Student: The target is citrate lyase acyl carrier protein from Shigella boydii serotype 18: MKINQPAVAGTLESGDVMIRIAPLDTQDIDLQINSSVEKQFGDAIRTTILDVLAHYNVRGVQLNVDDKGTLDCILRARLEALLARASGIPTLPWEDCQ

The starting nanobody is: DVQLVESGGGLVQAGGSLRLSCAASGFLSKVVLMYWGRQAPGKGREWVSGIRVGSENPAYASSVKGRFTISRDNAKNTLYLQMNNLKPEDTALYYCAKIVQRSTRYRQYWGQGTQVTVSS

Backbone model:
């Protein structure tokens, strides 16, 4: 999946997460996380983000994540919405498991 | 830079099995994620299976669940994909990837892939 433009998803409300994405000119993933629960859940949030990016074959991006105590399912949903917006693809090319 | 090298591909009849291997040409520290992807002719890349370092919890695409098994050899730092009950739609170039953490940045390393061809 190619990231063509900056995008934003989510909110800063309690229990949510706000995520910003922008293209980089390298093949790295620059991941900056600000979490109200970083000591307890920072590694879990980071792992989930990298898992989703690997699933959609995303690289060469900067992500800024502002977490207000999000759940894994909300984080994944926000990431998928973000990737759809930033790639210009209305339906993400993921596997239908239904 | 470190290169990943896949092996174990080939031609196999439907219902058959293959075991893919992925080795690194050098040392990679702080690997956080390893996965297999595939690309069929004329199609985009498809994620197949991944394993997170630390939890060691494997994950699979629904199209391969129950047929493929991802594993690794911690001593040799080698990633494997056991593929059973292969189908013609599994025909693709299979590649491995590893994600390495460097501070706030993550670098993805991948190989050139190994061809798997499943005849009907």
């Amino acid at each position: 999946m190619k990231i063509n433009q900056p995008a934003v998803a989510g909110t800063l409300e309690s229990g949510d997460v706000m995520i910003r994405i922008a293209p980089l000119d390298t093949q790295d993933i620059d991941l900056q996380i600000n979490s109200s629960v970083e000591k307890q859940f920072g590694d879990a949030i980071r792992t989930t983000i990298l898992d989703v990016l690997a699933h959609y074959n995303v690289r060469g991006v900067q992500l800024n994540v502002d977490d207000k105590g999000t759940l894994d399912c909300i984080l994944r949903a926000r990431l998928e919405a973000l990737l759809a917006r930033a790639s210009g693809i209305p339906t993400l090319p993921w596997e239908d498991c239904q | 830079d470190v290169q990943l090298v896949e092996s174990g591909g080939g031609l196999v009849q439907a219902g058959g099995s293959l075991r893919l291997s992925c080795a690194a040409s050098g040392f990679l520290s702080k690997v956080v994620l390893m996965y297999w992807g595939r690309q069929a002719p004329g199609k985009g890349r498809e994620w197949v299976s991944g394993i997170r370092v630390g939890s060691e919890n494997p994950a699979y695409a629904s199209s391969v669940k129950g047929r493929f098994t991802i594993s690794r050899d911690n001593a040799k730092n080698t990633l494997y994909l056991q593929m059973n009950n292969l189908k013609p739609e599994d025909t693709a170039l299979y590649y491995c990837a590893k994600i390495v953490q460097r501070s706030t940045r993550y670098r993805q390393y991948w190989g050139q892939g190994t061809q798997v061809t499943v005849s009907s």

Tutor: Every structure and outcome here comes from computational prediction, not from an assay.

Student: Is predicted binding stronger or weaker for the nanobody variant Val32Thr + Tyr106Leu + Gln108Trp?

Tutor: Weaker. Neither the start nor this CDR1 and CDR3 variant docks convincingly, so contacts cannot say why. The start remains the baseline.

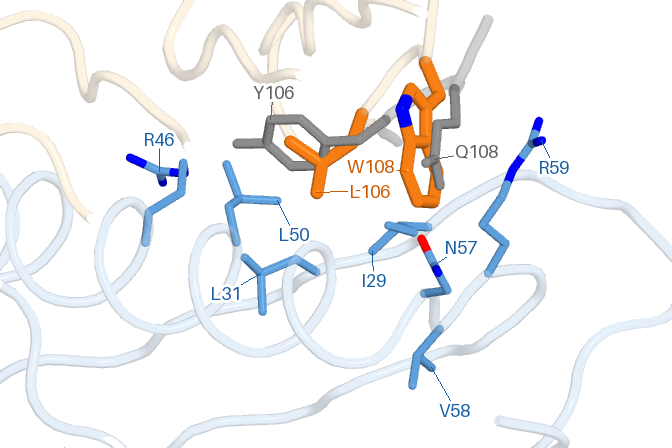
Tyr106Leu + Gln108Trp, with old side chains gray, new ones orange, and target residues, including Leu31, Leu50 and Arg59, blue. Dashes in these pictures mark polar contacts in a single prediction; the text goes by what most predictions agree on, which may be fewer bonds.

Student: Should Arg102His count as a gain-of-binding variant?

Tutor: No, it is predicted to be neutral. Removing this CDR3 charge leaves the docking uncertain, and Arg102 stays.

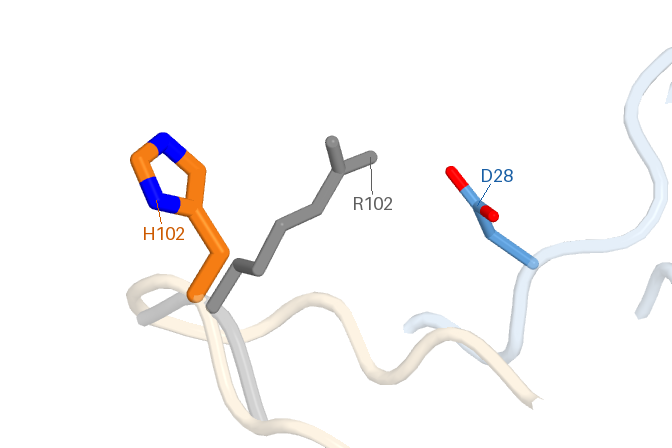
Arg102His beside target Asp28.

Student: With Pro58Thr + Ser103Gly + Gln108Glu, should we expect improvement?

Tutor: Yes, a large one is expected, and this becomes the baseline. The nanobody now has a defined placement, with Glu108 in CDR3 forming a salt bridge to target Arg59, which neutral glutamine cannot do. Thr58 and Gly103 make no consistent contact but might alter loop shape, so the credit cannot be divided.

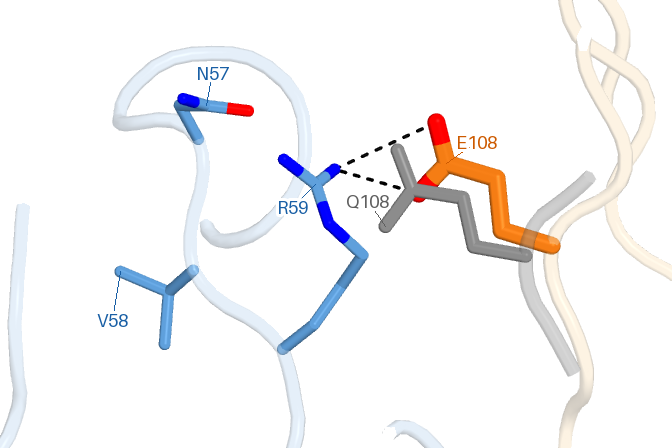
Gln108Glu with target Asn57, Val58 and Arg59.

Student: How does Ser29Gly + Lys30Tyr + Ser55Thr affect binding strength?

Tutor: Predicted strength decreases. None of the original residues holds a steady contact, yet the placement becomes unreliable. Contacts leave this unexplained.

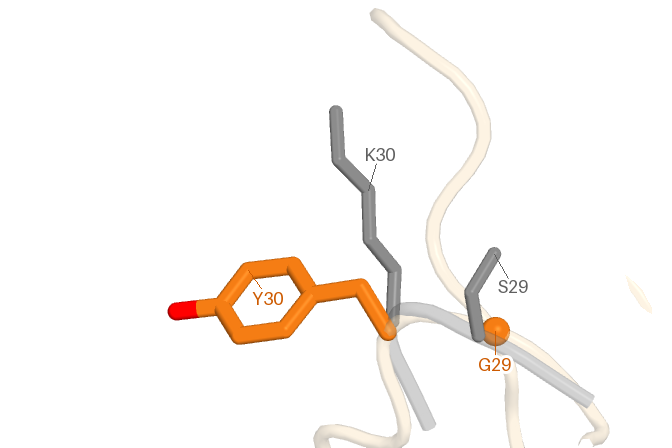
Ser29Gly + Lys30Tyr, with no target residue close enough to draw.

Student: Suppose I claim Val32Ile + Ser55Thr + Glu56Gly binds better than the baseline. Do you agree?

Tutor: I disagree; it is modelled as about equal. In CDR1, the longer Ile32 rests against target Leu50, which valine only grazes, while positions 55 and 56 stay out of contact. Other contacts appear, but binder Arg52 loses its salt bridge and Thr104 its hydrogen bonds, perhaps cancelling the gains. The baseline stands.

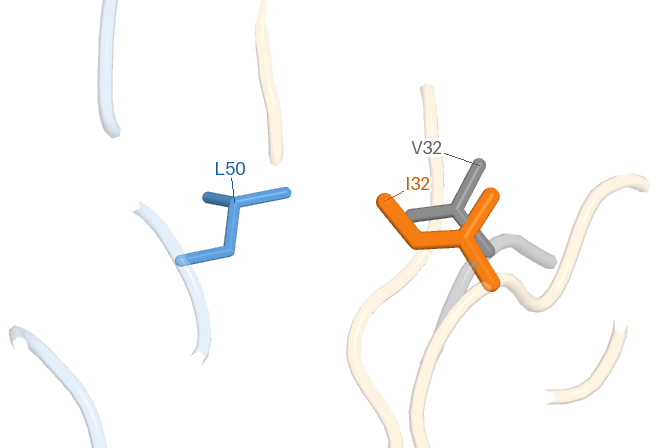
Val32Ile beside target Leu50.

Student: Would Arg52Pro + Arg107Pro + Glu108Met disrupt binding?

Tutor: Yes, predicted binding suffers. Binder positions 52, 107 and 108 lose salt bridges to target Asp51, Asp28 and Arg59, respectively. Some packing survives, but it may not make up for the charge pairing, and prolines could also strain the loops.

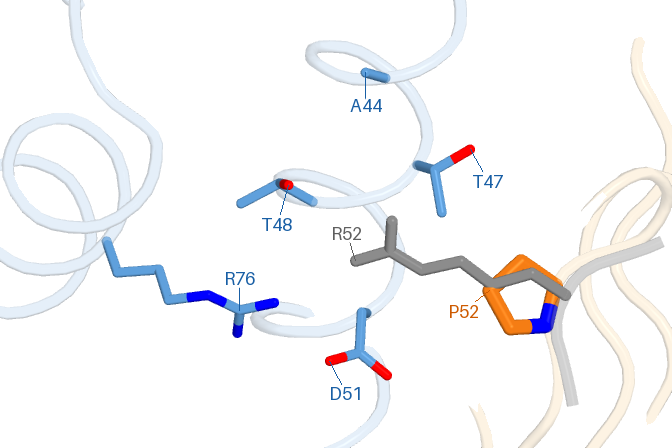
Arg52Pro with target Thr47, Thr48, Asp51 and Arg76.

Student: Stronger or weaker for Ser29Gly + Lys30Arg + Val32Ile?

Tutor: Weaker, by prediction. Ile32 again improves on valine's contact with target Leu50, and Arg30 newly brushes target Asp43, so contacts do not explain the decline. Ser29Gly has now appeared in two weaker variants and may loosen CDR1, though neither isolates it.

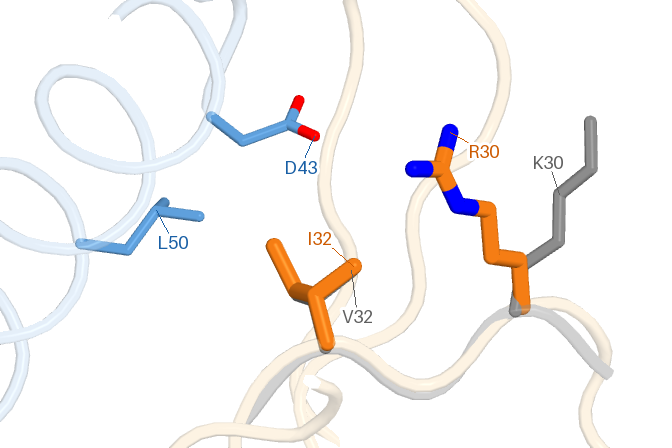
Val32Ile + Lys30Arg with target Asp43 and Leu50.

Student: Is Thr104Asn + Arg105Tyr + Arg107Lys a gain-of-binding variant?

Tutor: No, it loses much of its predicted binding and has no reliable placement. In the baseline, Thr104 hydrogen-bonds to target Asp30 and the Leu31 backbone, Arg105 pairs with target Asp28 and Asp30, and Arg107 also pairs with that Asp28. Tyrosine removes a charge facing this acidic patch and lysine shortens another's reach; any of the three mutations may contribute.

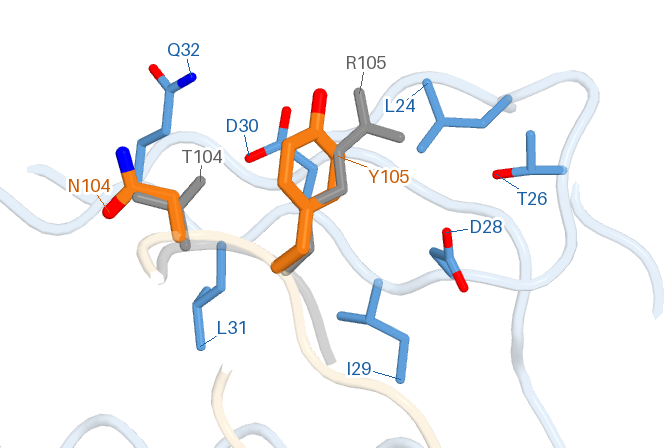
Arg105Tyr + Thr104Asn with target Asp28, Asp30, Leu31 and Gln32.

Student: If we introduce Arg52Gln, should the binder improve?

Tutor: No, expect no meaningful change. Glutamine in CDR2 still lies against target Thr47 but gives up the hydrogen bond to Thr48 and salt bridge to Asp51 on that helix. It also removes a positive charge near target Arg76, which may compensate. The baseline keeps Arg52.

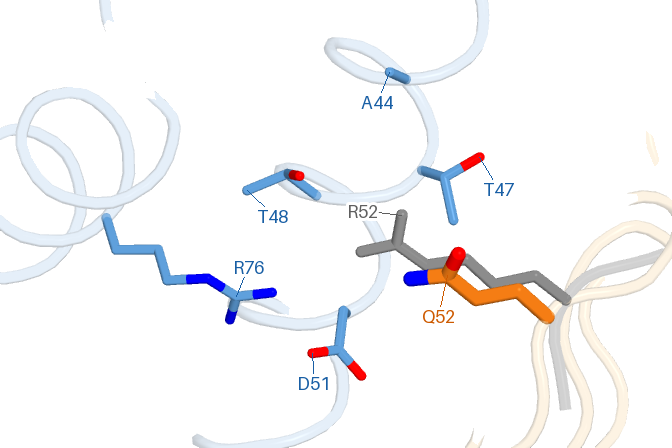
Arg52Gln with target Thr47, Thr48, Asp51 and Arg76.

Student: What is the impact of Arg52Gln + Ile99Trp + Thr104Leu?

Tutor: Computed binding strength falls sharply, and the docking becomes uncertain. Arg52Gln alone is neutral, which points toward the other two or the combination. Tryptophan may be too bulky where Ile99 grazes target Leu50, and leucine lacks the hydroxyl that Thr104 can offer target Asp30.

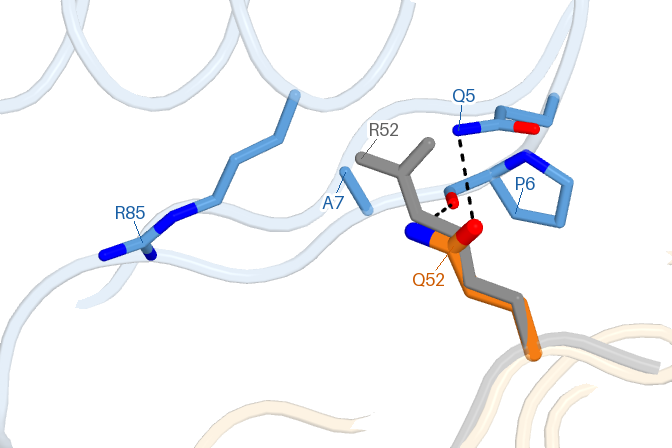
Arg52Gln, with the old binder laid onto the new pose, near target Gln5, Pro6, Ala7 and Arg85.

Student: Agree or disagree: Arg105Val + Arg107Asn + Glu108Leu beats the baseline?

Tutor: Disagree; it is predicted to bind far worse, with no settled placement. These uncharged residues cannot reproduce CDR3's salt bridges to target Asp28, Asp30 and Arg59, suggesting that complementary charges help anchor the loop.

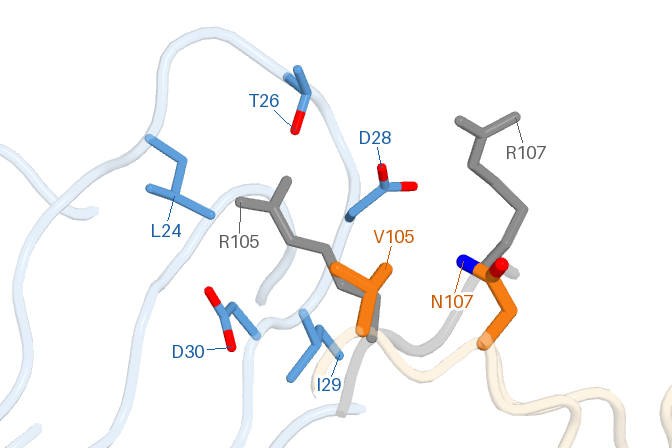
Arg105Val + Arg107Asn with target Asp28, Ile29 and Asp30.

Student: Would Thr104Arg disrupt binding?

Tutor: No, it slightly enhances predicted binding and joins the baseline. The backbone hydrogen bond to target Leu31 persists, the hydrogen bond to target Asp30 becomes a salt bridge, and packing against target Gln32 gives way to a hydrogen bond. The gain may be small because threonine already engages the same partners.

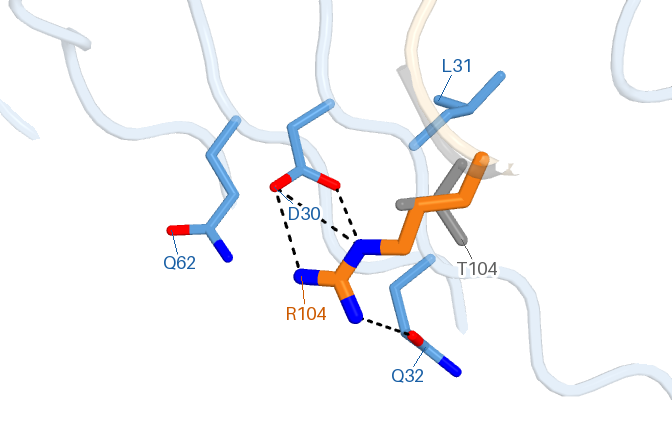
Thr104Arg with target Asp30, Leu31 and Gln32.

Student: Which word fits Tyr106Asn, stronger or weaker?

Tutor: Weaker, by a wide predicted margin. Binder Tyr106 makes a backbone hydrogen bond with target Ile29 and lays its ring against target Leu31 and Leu50, spanning strand and helix. Small, polar asparagine probably cannot cover that hydrophobic surface, and no convincing arrangement remains.

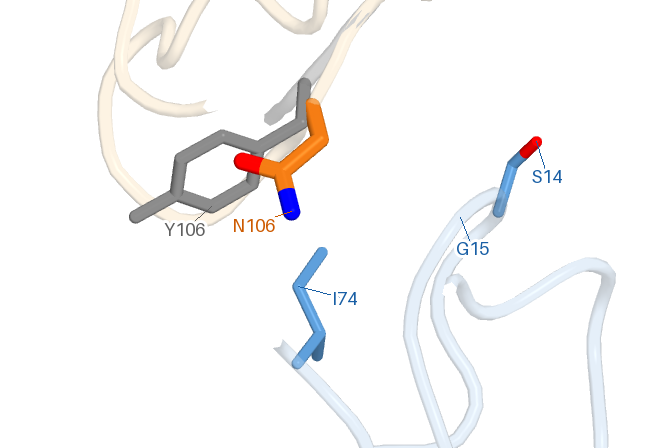
Tyr106Asn, with the old binder laid onto the new pose, near target Ser14, Gly15 and Ile74.

Student: Does Asn57Thr + Arg104Thr + Arg107Glu gain binding?

Tutor: No, the predicted loss is large, and the placement is uncertain. Binder Asn57 has no consistent contact, and returning to Thr104 alone costs little. Glu107 puts a negative charge where arginine pairs with target Asp28, so repulsion is plausible, although that mutation is not isolated.

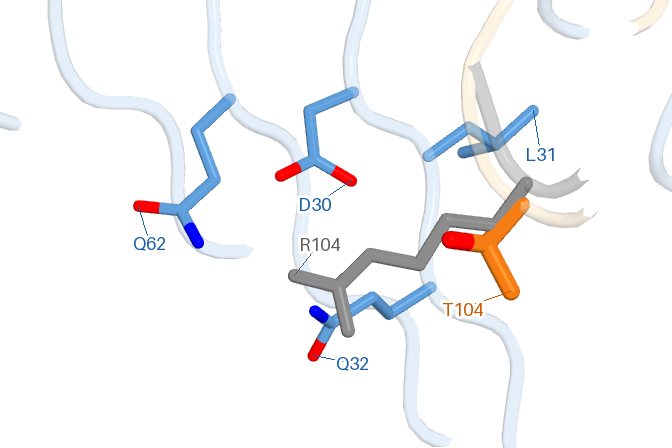
Arg104Thr with target Asp30, Leu31 and Gln32.

Student: Should we expect Tyr106Glu to improve the binder?

Tutor: No, expect a steep decline, with no dependable docking. The ring covering target Leu31 and Leu50 becomes a charged group poorly suited to leucines. Together with asparagine, this suggests the site needs a large hydrophobic surface.

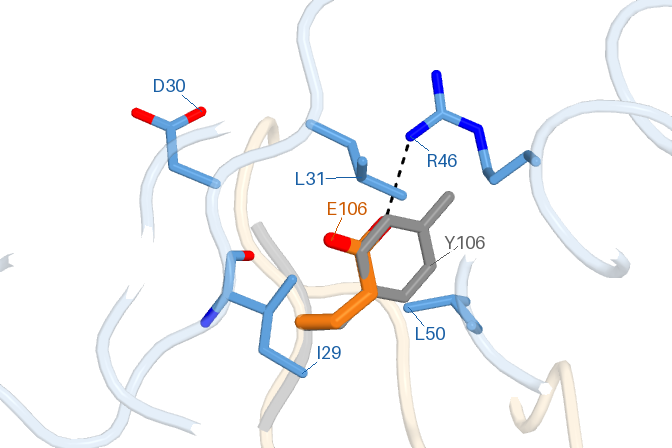
Tyr106Glu with target Ile29, Leu31, Arg46 and Leu50.

Student: What does Tyr35Ser do to binding strength?

Tutor: Modelled strength drops greatly. Binder Tyr35 sits against target Ala54, and serine is probably too short to fill that space. The variant has no clear placement, and Tyr35 stays.

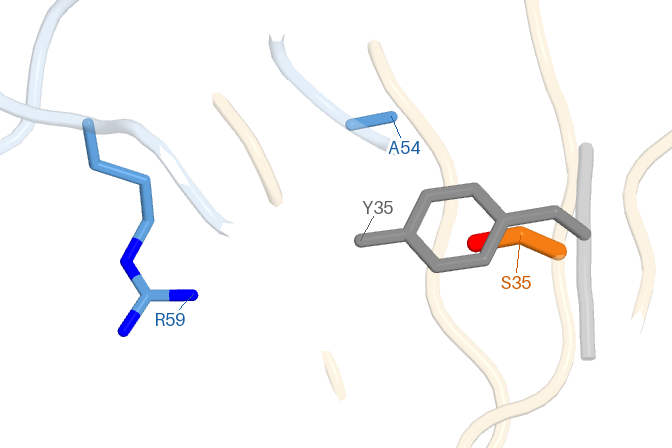
Tyr35Ser with target Ala54 and Arg59.

Student: My claim is that Arg105Asn binds better than the baseline. Agreed?

Tutor: No, it is predicted to bind far worse. Asparagine still touches target Asp30, but the salt bridges to target Asp28 and Asp30 vanish and the nanobody shifts. This single mutation suggests that arginine's charge and reach matter here.

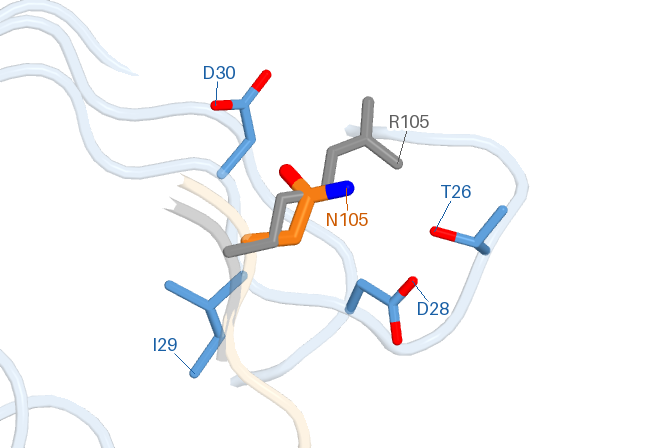
Arg105Asn with target Thr26, Asp28, Ile29 and Asp30.

Student: Would Val32Phe + Ile99Val + Arg104Asn disrupt binding?

Tutor: No, predicted binding improves, and all three enter the baseline. Phe32 presses against target Asp43 and Leu50, where valine only skims the latter, and Val99 preserves isoleucine's contact with that leucine. Asn104 surrenders arginine's salt bridge and hydrogen bonds, merely brushing target Asp30. Elsewhere, binder Lys30 gains a salt bridge to target Asp43, and Tyr106 a hydrogen bond to target Arg46. A closer fit along the helix may outweigh the losses, but no mutation can be credited alone.

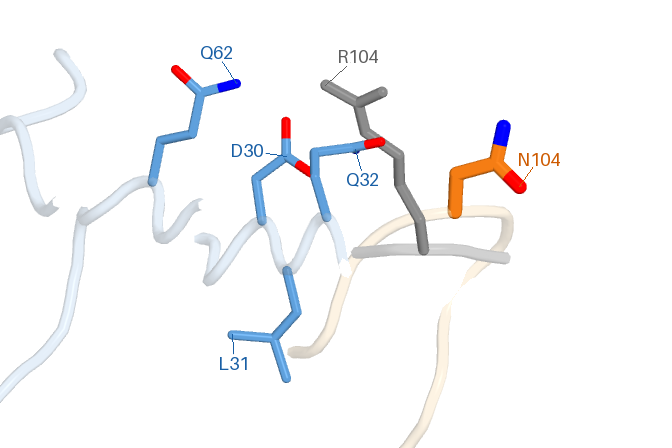
Arg104Asn with target Asp30, Leu31 and Gln32.

Student: Which design is best overall?

Tutor: That one, carrying Val32Phe + Pro58Thr + Ile99Val + Ser103Gly + Thr104Asn + Gln108Glu relative to the start. Its predicted binding is far better, though confidence in the interface is moderate. Its sequence is: DVQLVESGGGLVQAGGSLRLSCAASGFLSKVFLMYWGRQAPGKGREWVSGIRVGSENTAYASSVKGRFTISRDNAKNTLYLQMNNLKPEDTALYYCAKVVQRGNRYREYWGQGTQVTVSS

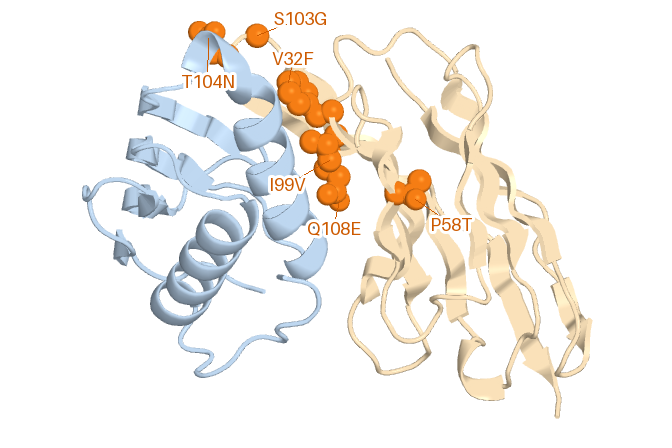
The whole complex, with the target pale blue, the binder pale orange, and side chains differing from the start as orange spheres.

Student: What does this target want from a binder?

Tutor: The predictions favor a hydrophobic center bordered by matching charges. Single mutations most clearly support binder Tyr106 over target Leu31 and Leu50, Tyr35 against target Ala54, and Arg105 pairing with target Asp28 and Asp30. Combined variants suggest arginine at 107 for target Asp28, an acid at 108 for target Arg59, and an aromatic at 32 with a modest aliphatic at 99 around target Leu50. Binder positions 52 and 104 tolerate some polar alternatives. The predictions disfavor replacing either tyrosine with a small polar or charged residue, neutralizing or reversing the charges at 105, 107 and 108, and possibly crowding position 99.